The binder covers a patch of a gammaproteobacterial ribosomal-protein-alanine acetyltransferase made up of one face of a helix, the N-terminal strand and its neighbour, and a loop at the C-terminus. This surface mixes nonpolar side chains with histidines and basic residues. The binder is a 126-residue nanobody (VHH). All structures and binding outcomes here are computed predictions, and none comes from an experiment.

Target sequence: MIIRPLAVTDAPLVHDFFVRNWHHLKPWVPQLAVSYKDAAQCASGVTRLVEAAQSGSSIRFLLLTDDQTQLVASCTLSQIVHGPFQACYMGYDIDAAYEGKGLMRALCQHAIAHAFGPLKLHRIMANYMPHNNRSARLLKRLGFKIEGVAQNYLEINGRWENHVLTALTHHQSPTSRFQ

Starting design: EVQLVESGGGLVQAGDSLRLSCTASGRDIIILIAAWFRQAPGKEREFVSVIWWSTGATDYADSVRGRFSISADSAKNTVYLQMNSLKPEDTAVYYCAVEVLEIDLEYDYGRVYVHWGQGTQVTVSS

Backbone model:
Amino acid sequence: MIIRPLAVTDAPLVHDFFVRNWHHLKPWVPQLAVSYKDAAQCASGVTRLVEAAQSGSSIRFLLLTDDQTQLVASCTLSQIVHGPFQACYMGYDIDAAYEGKGLMRALCQHAIAHAFGPLKLHRIMANYMPHNNRSARLLKRLGFKIEGVAQNYLEINGRWENHVLTALTHHQSPTSRFQ
Amino acid sequence: EVQLVESGGGLVQAGDSLRLSCTASGRDIIILIAAWFRQAPGKEREFVSVIWWSTGATDYADSVRGRFSISADSAKNTVYLQMNSLKPEDTAVYYCAVEVLEIDLEYDYGRVYVHWGQGTQVTVSS
């Protein structure tokens, strides 16, 4: 498997991932992401994500099969803000066939290391619906702490859903992983 | 498990350049972060440089910034350290270190770990 940033040419992989995993993702997917079922709208969304990476406001990491024909998982740092805030949001998803193998955790750890290292951020926020037990367990293992609940945070399947708010703060050296 | 092969060390004069190489091999591994460290005789091992594999982002210790350059060739699973304007105080054993994700889908197994190379000697005479 390989890890790399999203490229414009990955739109077919993103579309295939979303279509293959729709039944698994449907309970959790924000209303805006539903358009990714359409290949042309998915391609437009991927282009916007790549443009956001070029401008430094977002970056999406992909976990791919060795031949790069299948998207296994993604982890996105979004709304990257520098200056006194020095924070971003983190979102993630994984192919149902690859769950429970430590892959999502490893990809998130890589994205977190990038946020605190090259991006020089001090805070990462990740939010989840209260009954999303997989996200709750993942974020706890990654060291995120609960900070509250946001009322009607995102529209999912036609309803505005509450979200648990979590954050991870960090000031360690980028080389601490080698000690 | 990952294996590292380091090369490119040697004896050079102050002001010279050297290029170190470190090639990672192993079944079903992903390099996440690669780094160079060094240890001079009687001193503690110190950080030299790091590269984040997926983005190519880099960082350096202040003592080498502007003189050393880290890079990667993803197709060859190889990290390089280009050392320019070498000084006698750069004399050390240089170690490659990698953080890898190792995946064995047959056994529902994936783990992240660090592996160190054996080191290569760099000697800079005045």

In the starting design, which is the first lead, CDR1 reaches the target's N-terminal strand, helix and C-terminal loop. CDR2 sits around the end of the helix, near target His114 and Pro118, while CDR3 runs past its beginning, near target Lys101. Binder Ile33, Ala35, Phe37, Ala97, Val114 and Trp116 surround target Phe178.

## Variant 1: binder positions 32 and 54

Against the target, the p.Leu32Val + p.Ser54Arg variant is predicted to perform far worse than the current lead. In the lead, CDR1 Leu32 rests on target His110, while CDR2 Ser54 hydrogen-bonds to that histidine and fits against target Ile3 and Phe61. The variant has no reliable pose. Valine shortens the reach and arginine may crowd the serine's site, but their effects cannot be separated.

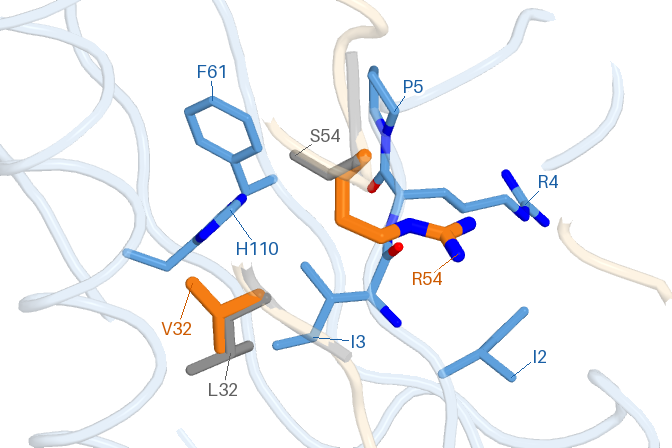
The p.Leu32Val + p.Ser54Arg variant is laid onto the earlier pose, with old side chains in gray, new ones in orange and target residues, including Ile3, Phe61 and His110, in blue. Throughout, dashed lines are the polar contacts of just the one model drawn; some don't hold up in repeat predictions, and the text doesn't count them.

## Variant 2: binder position 32

The p.Leu32Tyr mutant should, by prediction, bind the target less avidly than the current lead. Leucine offers target His110 a wholly nonpolar surface. Tyrosine adds length and a hydroxyl that may be hard to accommodate, although no dependable pose is available to confirm this.

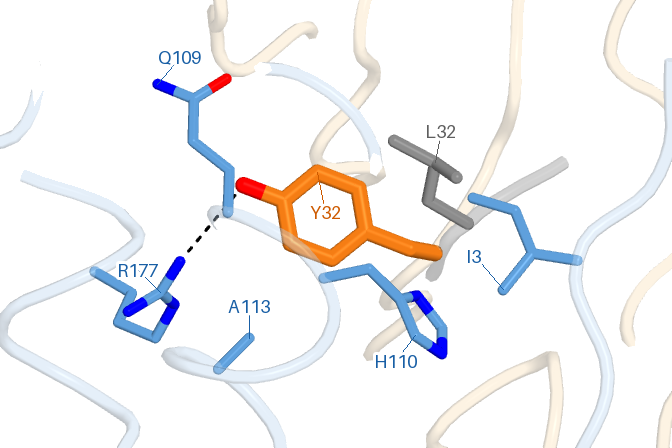
The p.Leu32Tyr replacement is shown with target Ile3, Gln109, His110 and Ala113.

## Variant 3: binder position 99

With p.Glu99Asn, the binder is expected to bind the target much less avidly. CDR3 Glu99 lies against target Arg177 and forms a salt bridge with it. Asparagine is shorter and neutral, and the variant cannot be placed with confidence. Loss of the charge pair is the likely cause.

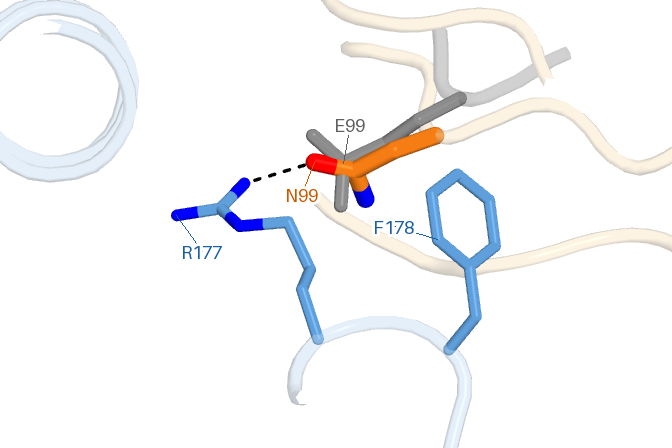
The p.Glu99Asn replacement appears beside target Arg177 and Phe178.

## Variant 4: binder position 105

Of the current lead and the p.Leu105Gln variant, the better predicted binder is the variant, by a wide margin. CDR3 Leu105 touches target Met1, Tyr98 and Lys101. Glutamine keeps no steady contact, but binder Tyr109 now settles against target Lys101. A polar residue may be more comfortable facing solvent, letting the loop sit differently. The replacement is carried forward in the new lead.

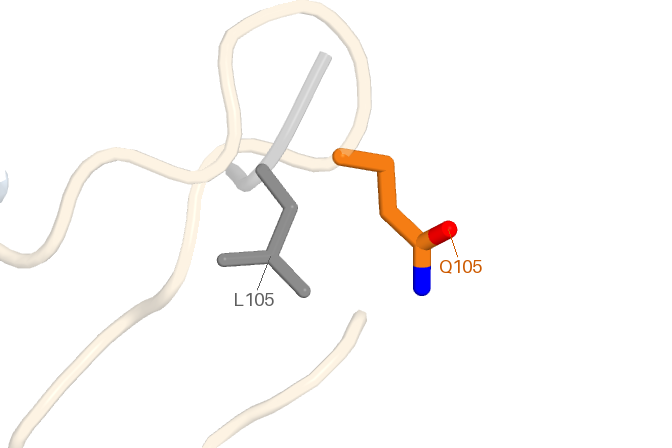
The p.Leu105Gln site is shown with the old binder laid onto the new pose and no target residue near enough to draw.

## Variant 5: binder positions 54 and 99

The p.Ser54Gly + p.Glu99Pro variant is computed to perform far worse against the target than the current lead. It removes both the hydroxyl that bonds to target His110 and the carboxylate that pairs with target Arg177, and no convincing pose emerges. Glycine loosens a backbone and proline constrains it, so loop shape may also suffer.

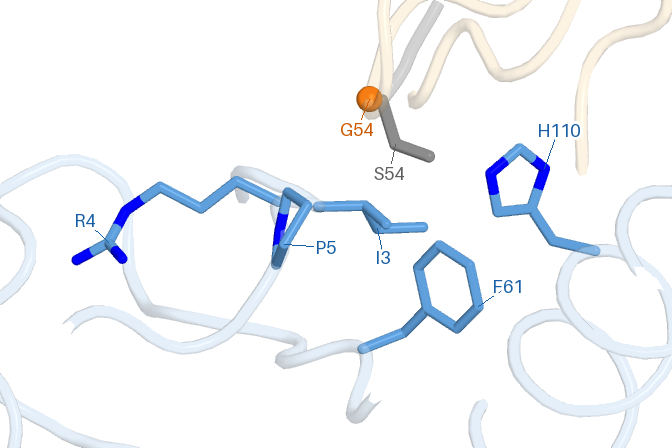
The p.Ser54Gly replacement is overlaid on the earlier pose near target Ile3, Phe61 and His110.

## Variant 6: binder positions 32 and 54

The p.Leu32Gly + p.Ser54Thr mutant is predicted to bind much less avidly than the current lead. Both original residues touch target His110, and the mutant's placement is uncertain. Glycine removes the leucine's packing surface, while threonine keeps a hydroxyl but adds a methyl group in a possibly tight space. Either could be responsible.

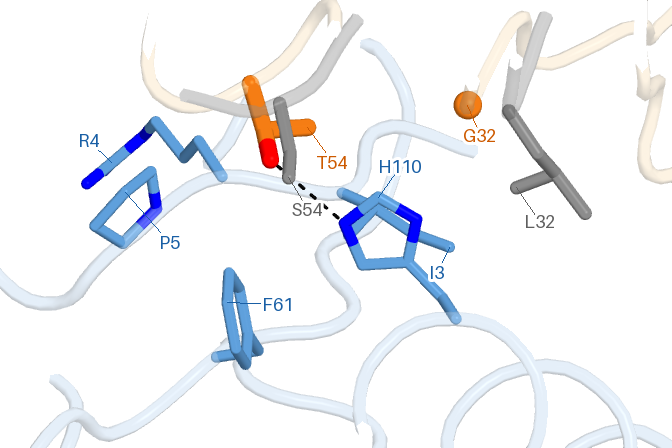
The p.Leu32Gly + p.Ser54Thr replacements are shown with target Ile3, Phe61 and His110.

## Variant 7: binder position 114

With p.Val114Leu, the binder is expected to hold the target far less tightly. Both valine and leucine at this CDR3 position contact target Phe178. Elsewhere, however, binder Ser54 loses its packing against target Phe61, and binder Glu99 its packing against target Arg177. The larger side chain may nudge the binder out of register while keeping its own contact.

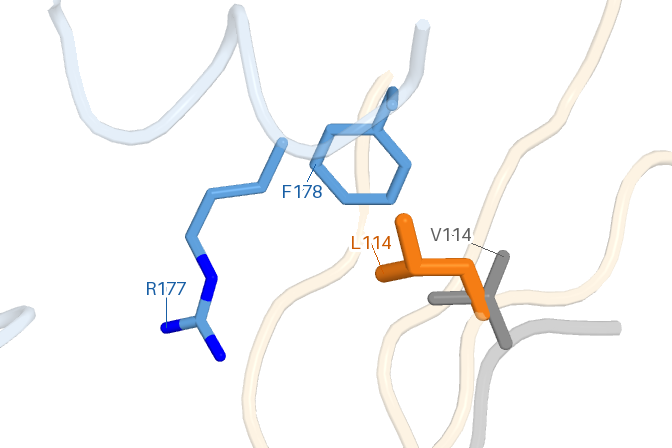
The p.Val114Leu replacement appears with target Arg177 and Phe178.

## Variant 8: binder positions 99 and 109

Between the current lead and the p.Glu99Val + p.Tyr109His variant, the predictions strongly favor the lead. Valine cannot form glutamate's salt bridge to target Arg177, and histidine offers a smaller ring where tyrosine meets target Lys101. No trustworthy pose results. The loss of charge echoes variant 3, though the histidine may contribute.

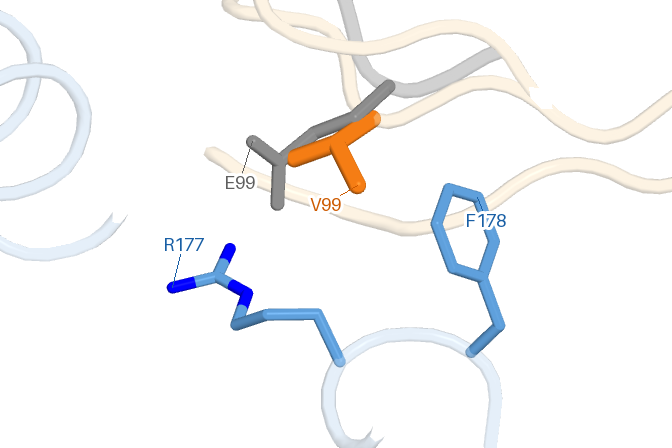
The p.Glu99Val replacement is shown beside target Arg177 and Phe178.

## Variant 9: binder positions 59 and 107

Against the target, the p.Asp59Trp + p.Tyr107Val variant is modelled as performing far worse than the current lead. CDR2 Asp59 only grazes target Lys120, whereas tryptophan lies against target Lys120 and Pro174. Neither residue at CDR3 position 107 makes a lasting contact here. Packing is gained, so the contacts do not explain the decline.

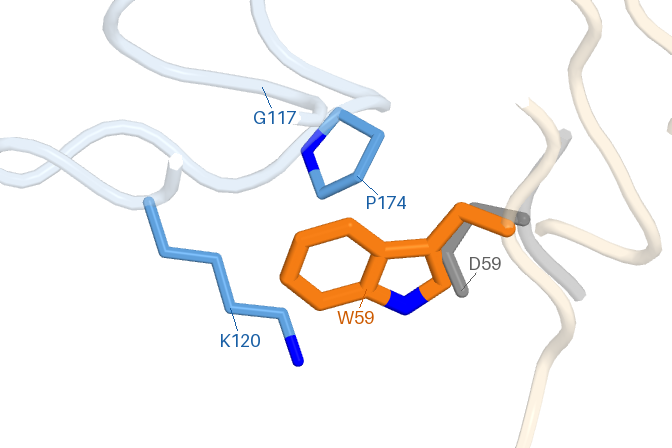
The p.Asp59Trp replacement appears with target Gly117, Lys120 and Pro174.

## Variant 10: binder position 54

The p.Ser54Tyr mutant should bind far less avidly than the current lead, according to the prediction. Serine fits among target Ile3, Phe61 and His110, and tyrosine yields no reliable pose. This isolated replacement suggests that the site has little room, and that a hydroxyl at the end of a ring cannot stand in for one near the backbone.

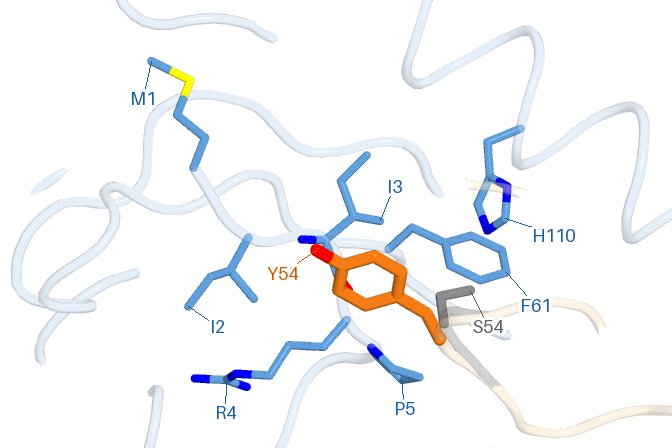
The p.Ser54Tyr replacement is laid onto the earlier pose among target Ile3, Pro5, Phe61 and His110.

## Variant 11: binder position 52

With p.Trp52Tyr, predicted binding is much weaker. CDR2 Trp52 spans target Gly117 and Pro118 at the helix end and target Pro174 in the C-terminal loop. Tyrosine touches only target Ala113 and Pro118. The broader indole probably matters because it bridges two separate segments of the target.

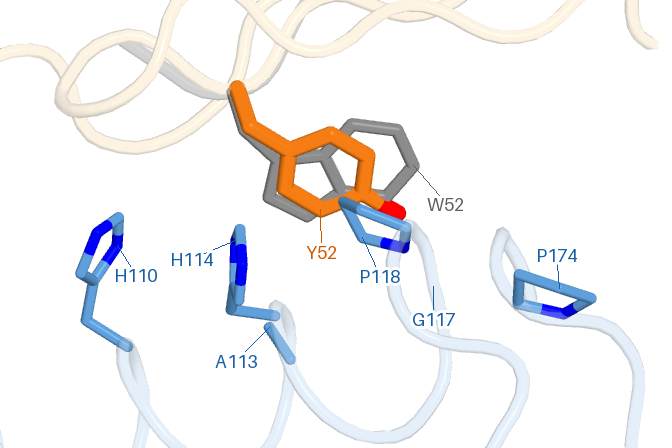
The p.Trp52Tyr replacement is shown with target Ala113, Gly117, Pro118 and Pro174.

## Variant 12: binder positions 32 and 109

Of the current lead and the p.Leu32Asn + p.Tyr109Asp variant, the better predicted binder is the lead. Asparagine keeps leucine's contact with target His110 and adds a hydrogen bond. Binder Trp52 and Val112 also gain contacts, and binder Asp28 no longer sits close to the like-charged target Asp66.

Aspartate at binder position 109, however, loses tyrosine's hold on target Lys101 despite its complementary charge. That lysine also loses its packing with binder Asp108 and its backbone hydrogen bond with binder Gly110. These CDR3 losses plausibly outweigh the gains.

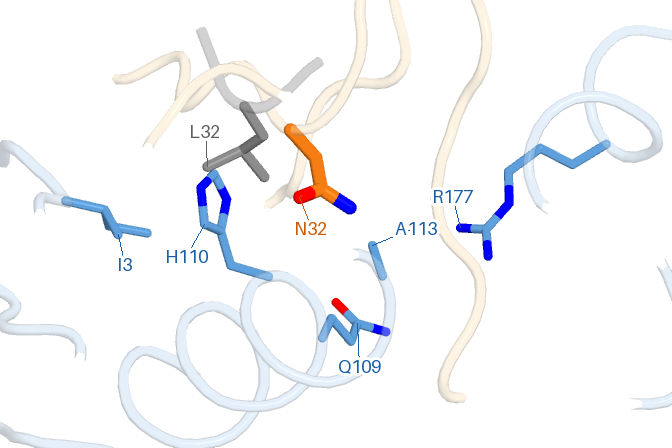
The p.Leu32Asn replacement appears with target Ile3, Gln109 and His110.

## Variant 13: binder position 108

Against the target, the p.Asp108Glu variant is predicted to perform on par with the current lead. Both acidic side chains rest against target Lys101, so this CDR3 position appears to tolerate an extra methylene. The replacement is not carried forward.

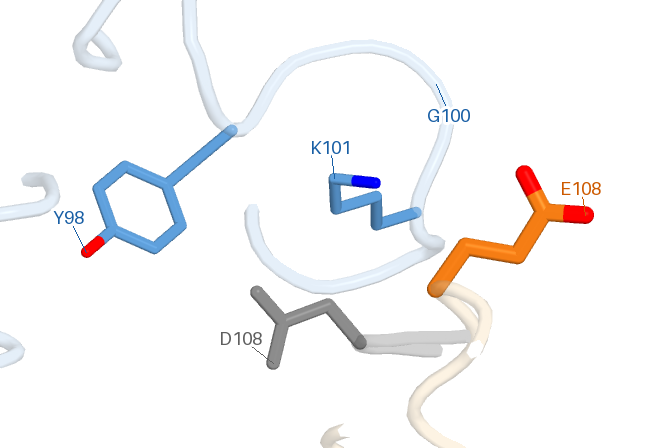
The p.Asp108Glu replacement is shown near target Tyr98, Gly100 and Lys101.

## Variant 14: binder positions 32 and 108

The p.Leu32Phe + p.Asp108Gly mutant is expected to bind more avidly than the current lead. Phenylalanine keeps leucine's contact with target His110 and also reaches target Ile3 and Ala106. Glycine gives up aspartate's packing against target Lys101, only brushing it and target Leu103. Binder Val112 gains contact with target Gln109, while binder Ser54 loses packing against target Phe61 and His110 but keeps its hydrogen bond.

The ring may fill the space between strand and helix without the hydroxyl that tyrosine brings in variant 2. Glycine may also relax CDR3, so neither earns the credit alone. Both are carried forward in the new lead.

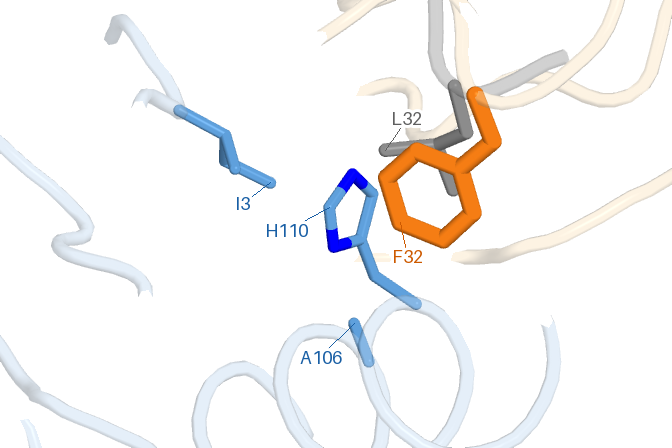
The p.Leu32Phe replacement appears among target Ile3, Ala106 and His110.

## Variant 15: binder positions 52 and 99

With p.Trp52Tyr + p.Glu99Ser, the binder is predicted to bind far less avidly. It gives up the indole that spans target Pro118 and Pro174 and the charge that pairs with target Arg177, and has no well-defined pose. Variants 3 and 11 suggest that both losses are costly.

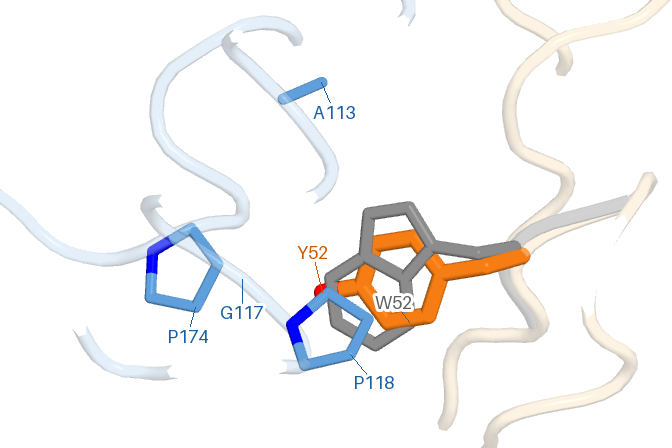
The p.Trp52Tyr replacement is overlaid on the earlier pose near target Gly117, Pro118 and Pro174.

## Variant 16: binder positions 30 and 112

Of the current lead and the p.Ile30Thr + p.Val112Phe variant, the lead is computed to be much the better binder. CDR1 Ile30 covers target Met1, Ile2 and Ile3, and CDR3 Val112 meets target Ala106 and Gln109. The variant cannot be placed reliably. Threonine may be too polar for the first patch, phenylalanine too large for the second, or both.

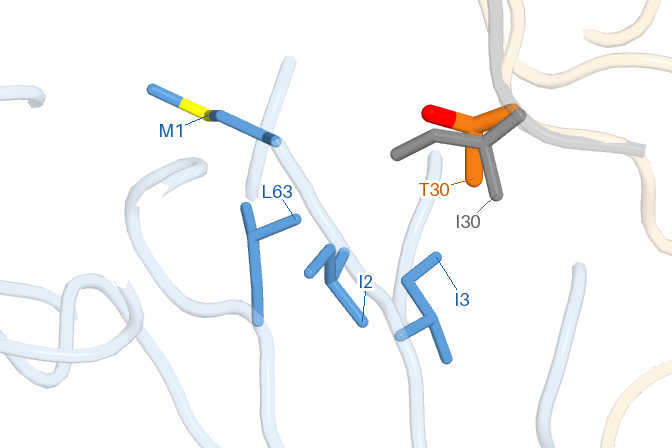
The p.Ile30Thr replacement is laid onto the earlier pose beside target Met1, Ile2, Ile3 and Leu63.

## Variant 17: binder positions 107 and 110

Against the target, the p.Tyr107Arg + p.Gly110Lys variant is predicted to perform far worse than the current lead. In this lead, both positions make backbone hydrogen bonds to target Lys101. Arginine scarcely reaches that residue, and the new lysine has no stable contact. Binder Tyr109 gains target Gly102 and Ala106, but binder Ile103 and Val112 lose their contacts with the helix. Positive charge near the target's lysine, or loss of glycine's flexibility, may rearrange the loop.

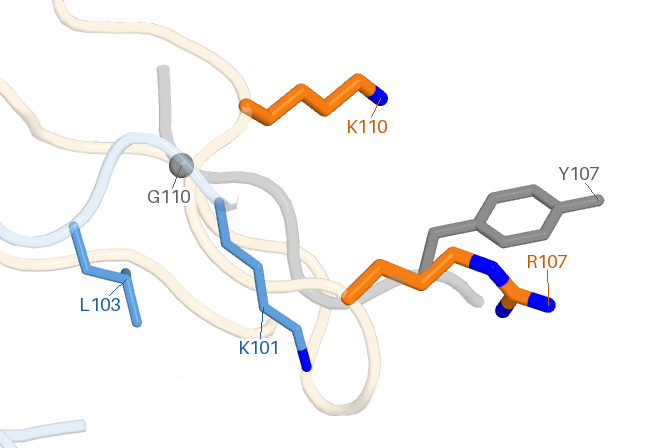
The p.Tyr107Arg + p.Gly110Lys replacements are shown with target Lys101 and Leu103.

## Variant 18: binder positions 98 and 108

The p.Val98Leu + p.Gly108Ile mutant is expected to bind much less avidly than the current lead. Binder position 98 only skims target Phe178 with either side chain. Isoleucine trades glycine's faint contacts for packing against target Tyr98, and binder Glu99 gains contact with target Phe178. These contacts do not account for the result, and strain within CDR3 is only a possibility.

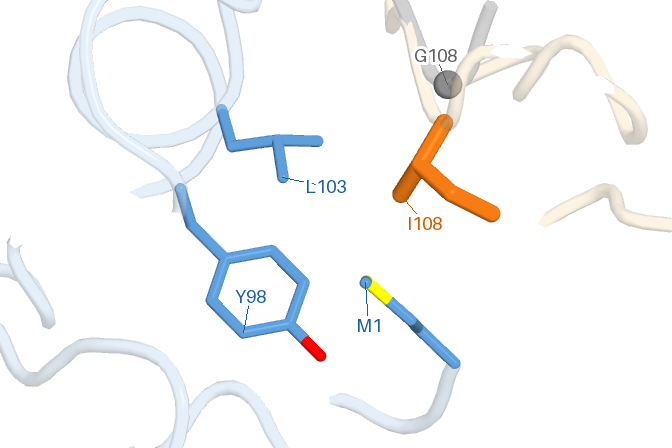
The p.Gly108Ile replacement appears with target Met1, Tyr98 and Leu103.

## The final design and what the target wants

The best design overall is variant 14, which carries p.Leu32Phe + p.Leu105Gln + p.Asp108Gly relative to the start. It is predicted to bind far better than the starting design, and its interface is modelled with confidence.

Final sequence: EVQLVESGGGLVQAGDSLRLSCTASGRDIIIFIAAWFRQAPGKEREFVSVIWWSTGATDYADSVRGRFSISADSAKNTVYLQMNSLKPEDTAVYYCAVEVLEIDQEYGYGRVYVHWGQGTQVTVSS

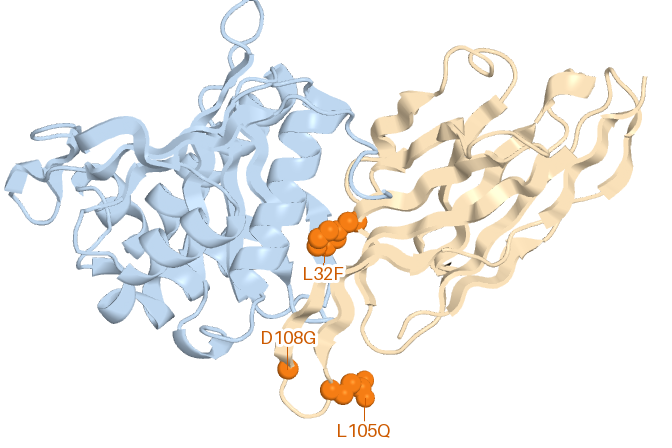
The whole final complex shows the target in pale blue and the binder in pale orange, with side chains that differ from the start as orange spheres.

The predictions favor three binder anchors, each supported by a single replacement: glutamate at 99 to pair with target Arg177, tryptophan at 52 to bridge target Pro118 and Pro174, and a small serine at 54 to hydrogen-bond with target His110. They also favor keeping valine at binder position 114, in the nonpolar cluster around target Phe178, where even leucine is costly.

At binder position 32, they favor phenylalanine against target Ile3, Ala106 and His110, though it is tested only together with glycine at 108. In CDR3, they prefer polar glutamine to leucine at 105, with binder Tyr109 and the backbone at 107 and 110 holding target Lys101. Support for keeping binder Ile30, Tyr107, Tyr109, Gly110 and Val112 comes only from paired replacements.

The predictions argue against neutral residues at binder position 99, bulk at 54 or 114, tyrosine at 32 or 52, and changes that break the backbone hydrogen bonds to target Lys101. Added contact alone is a poor guide, since larger side chains can touch more of this target while predicted binding falls.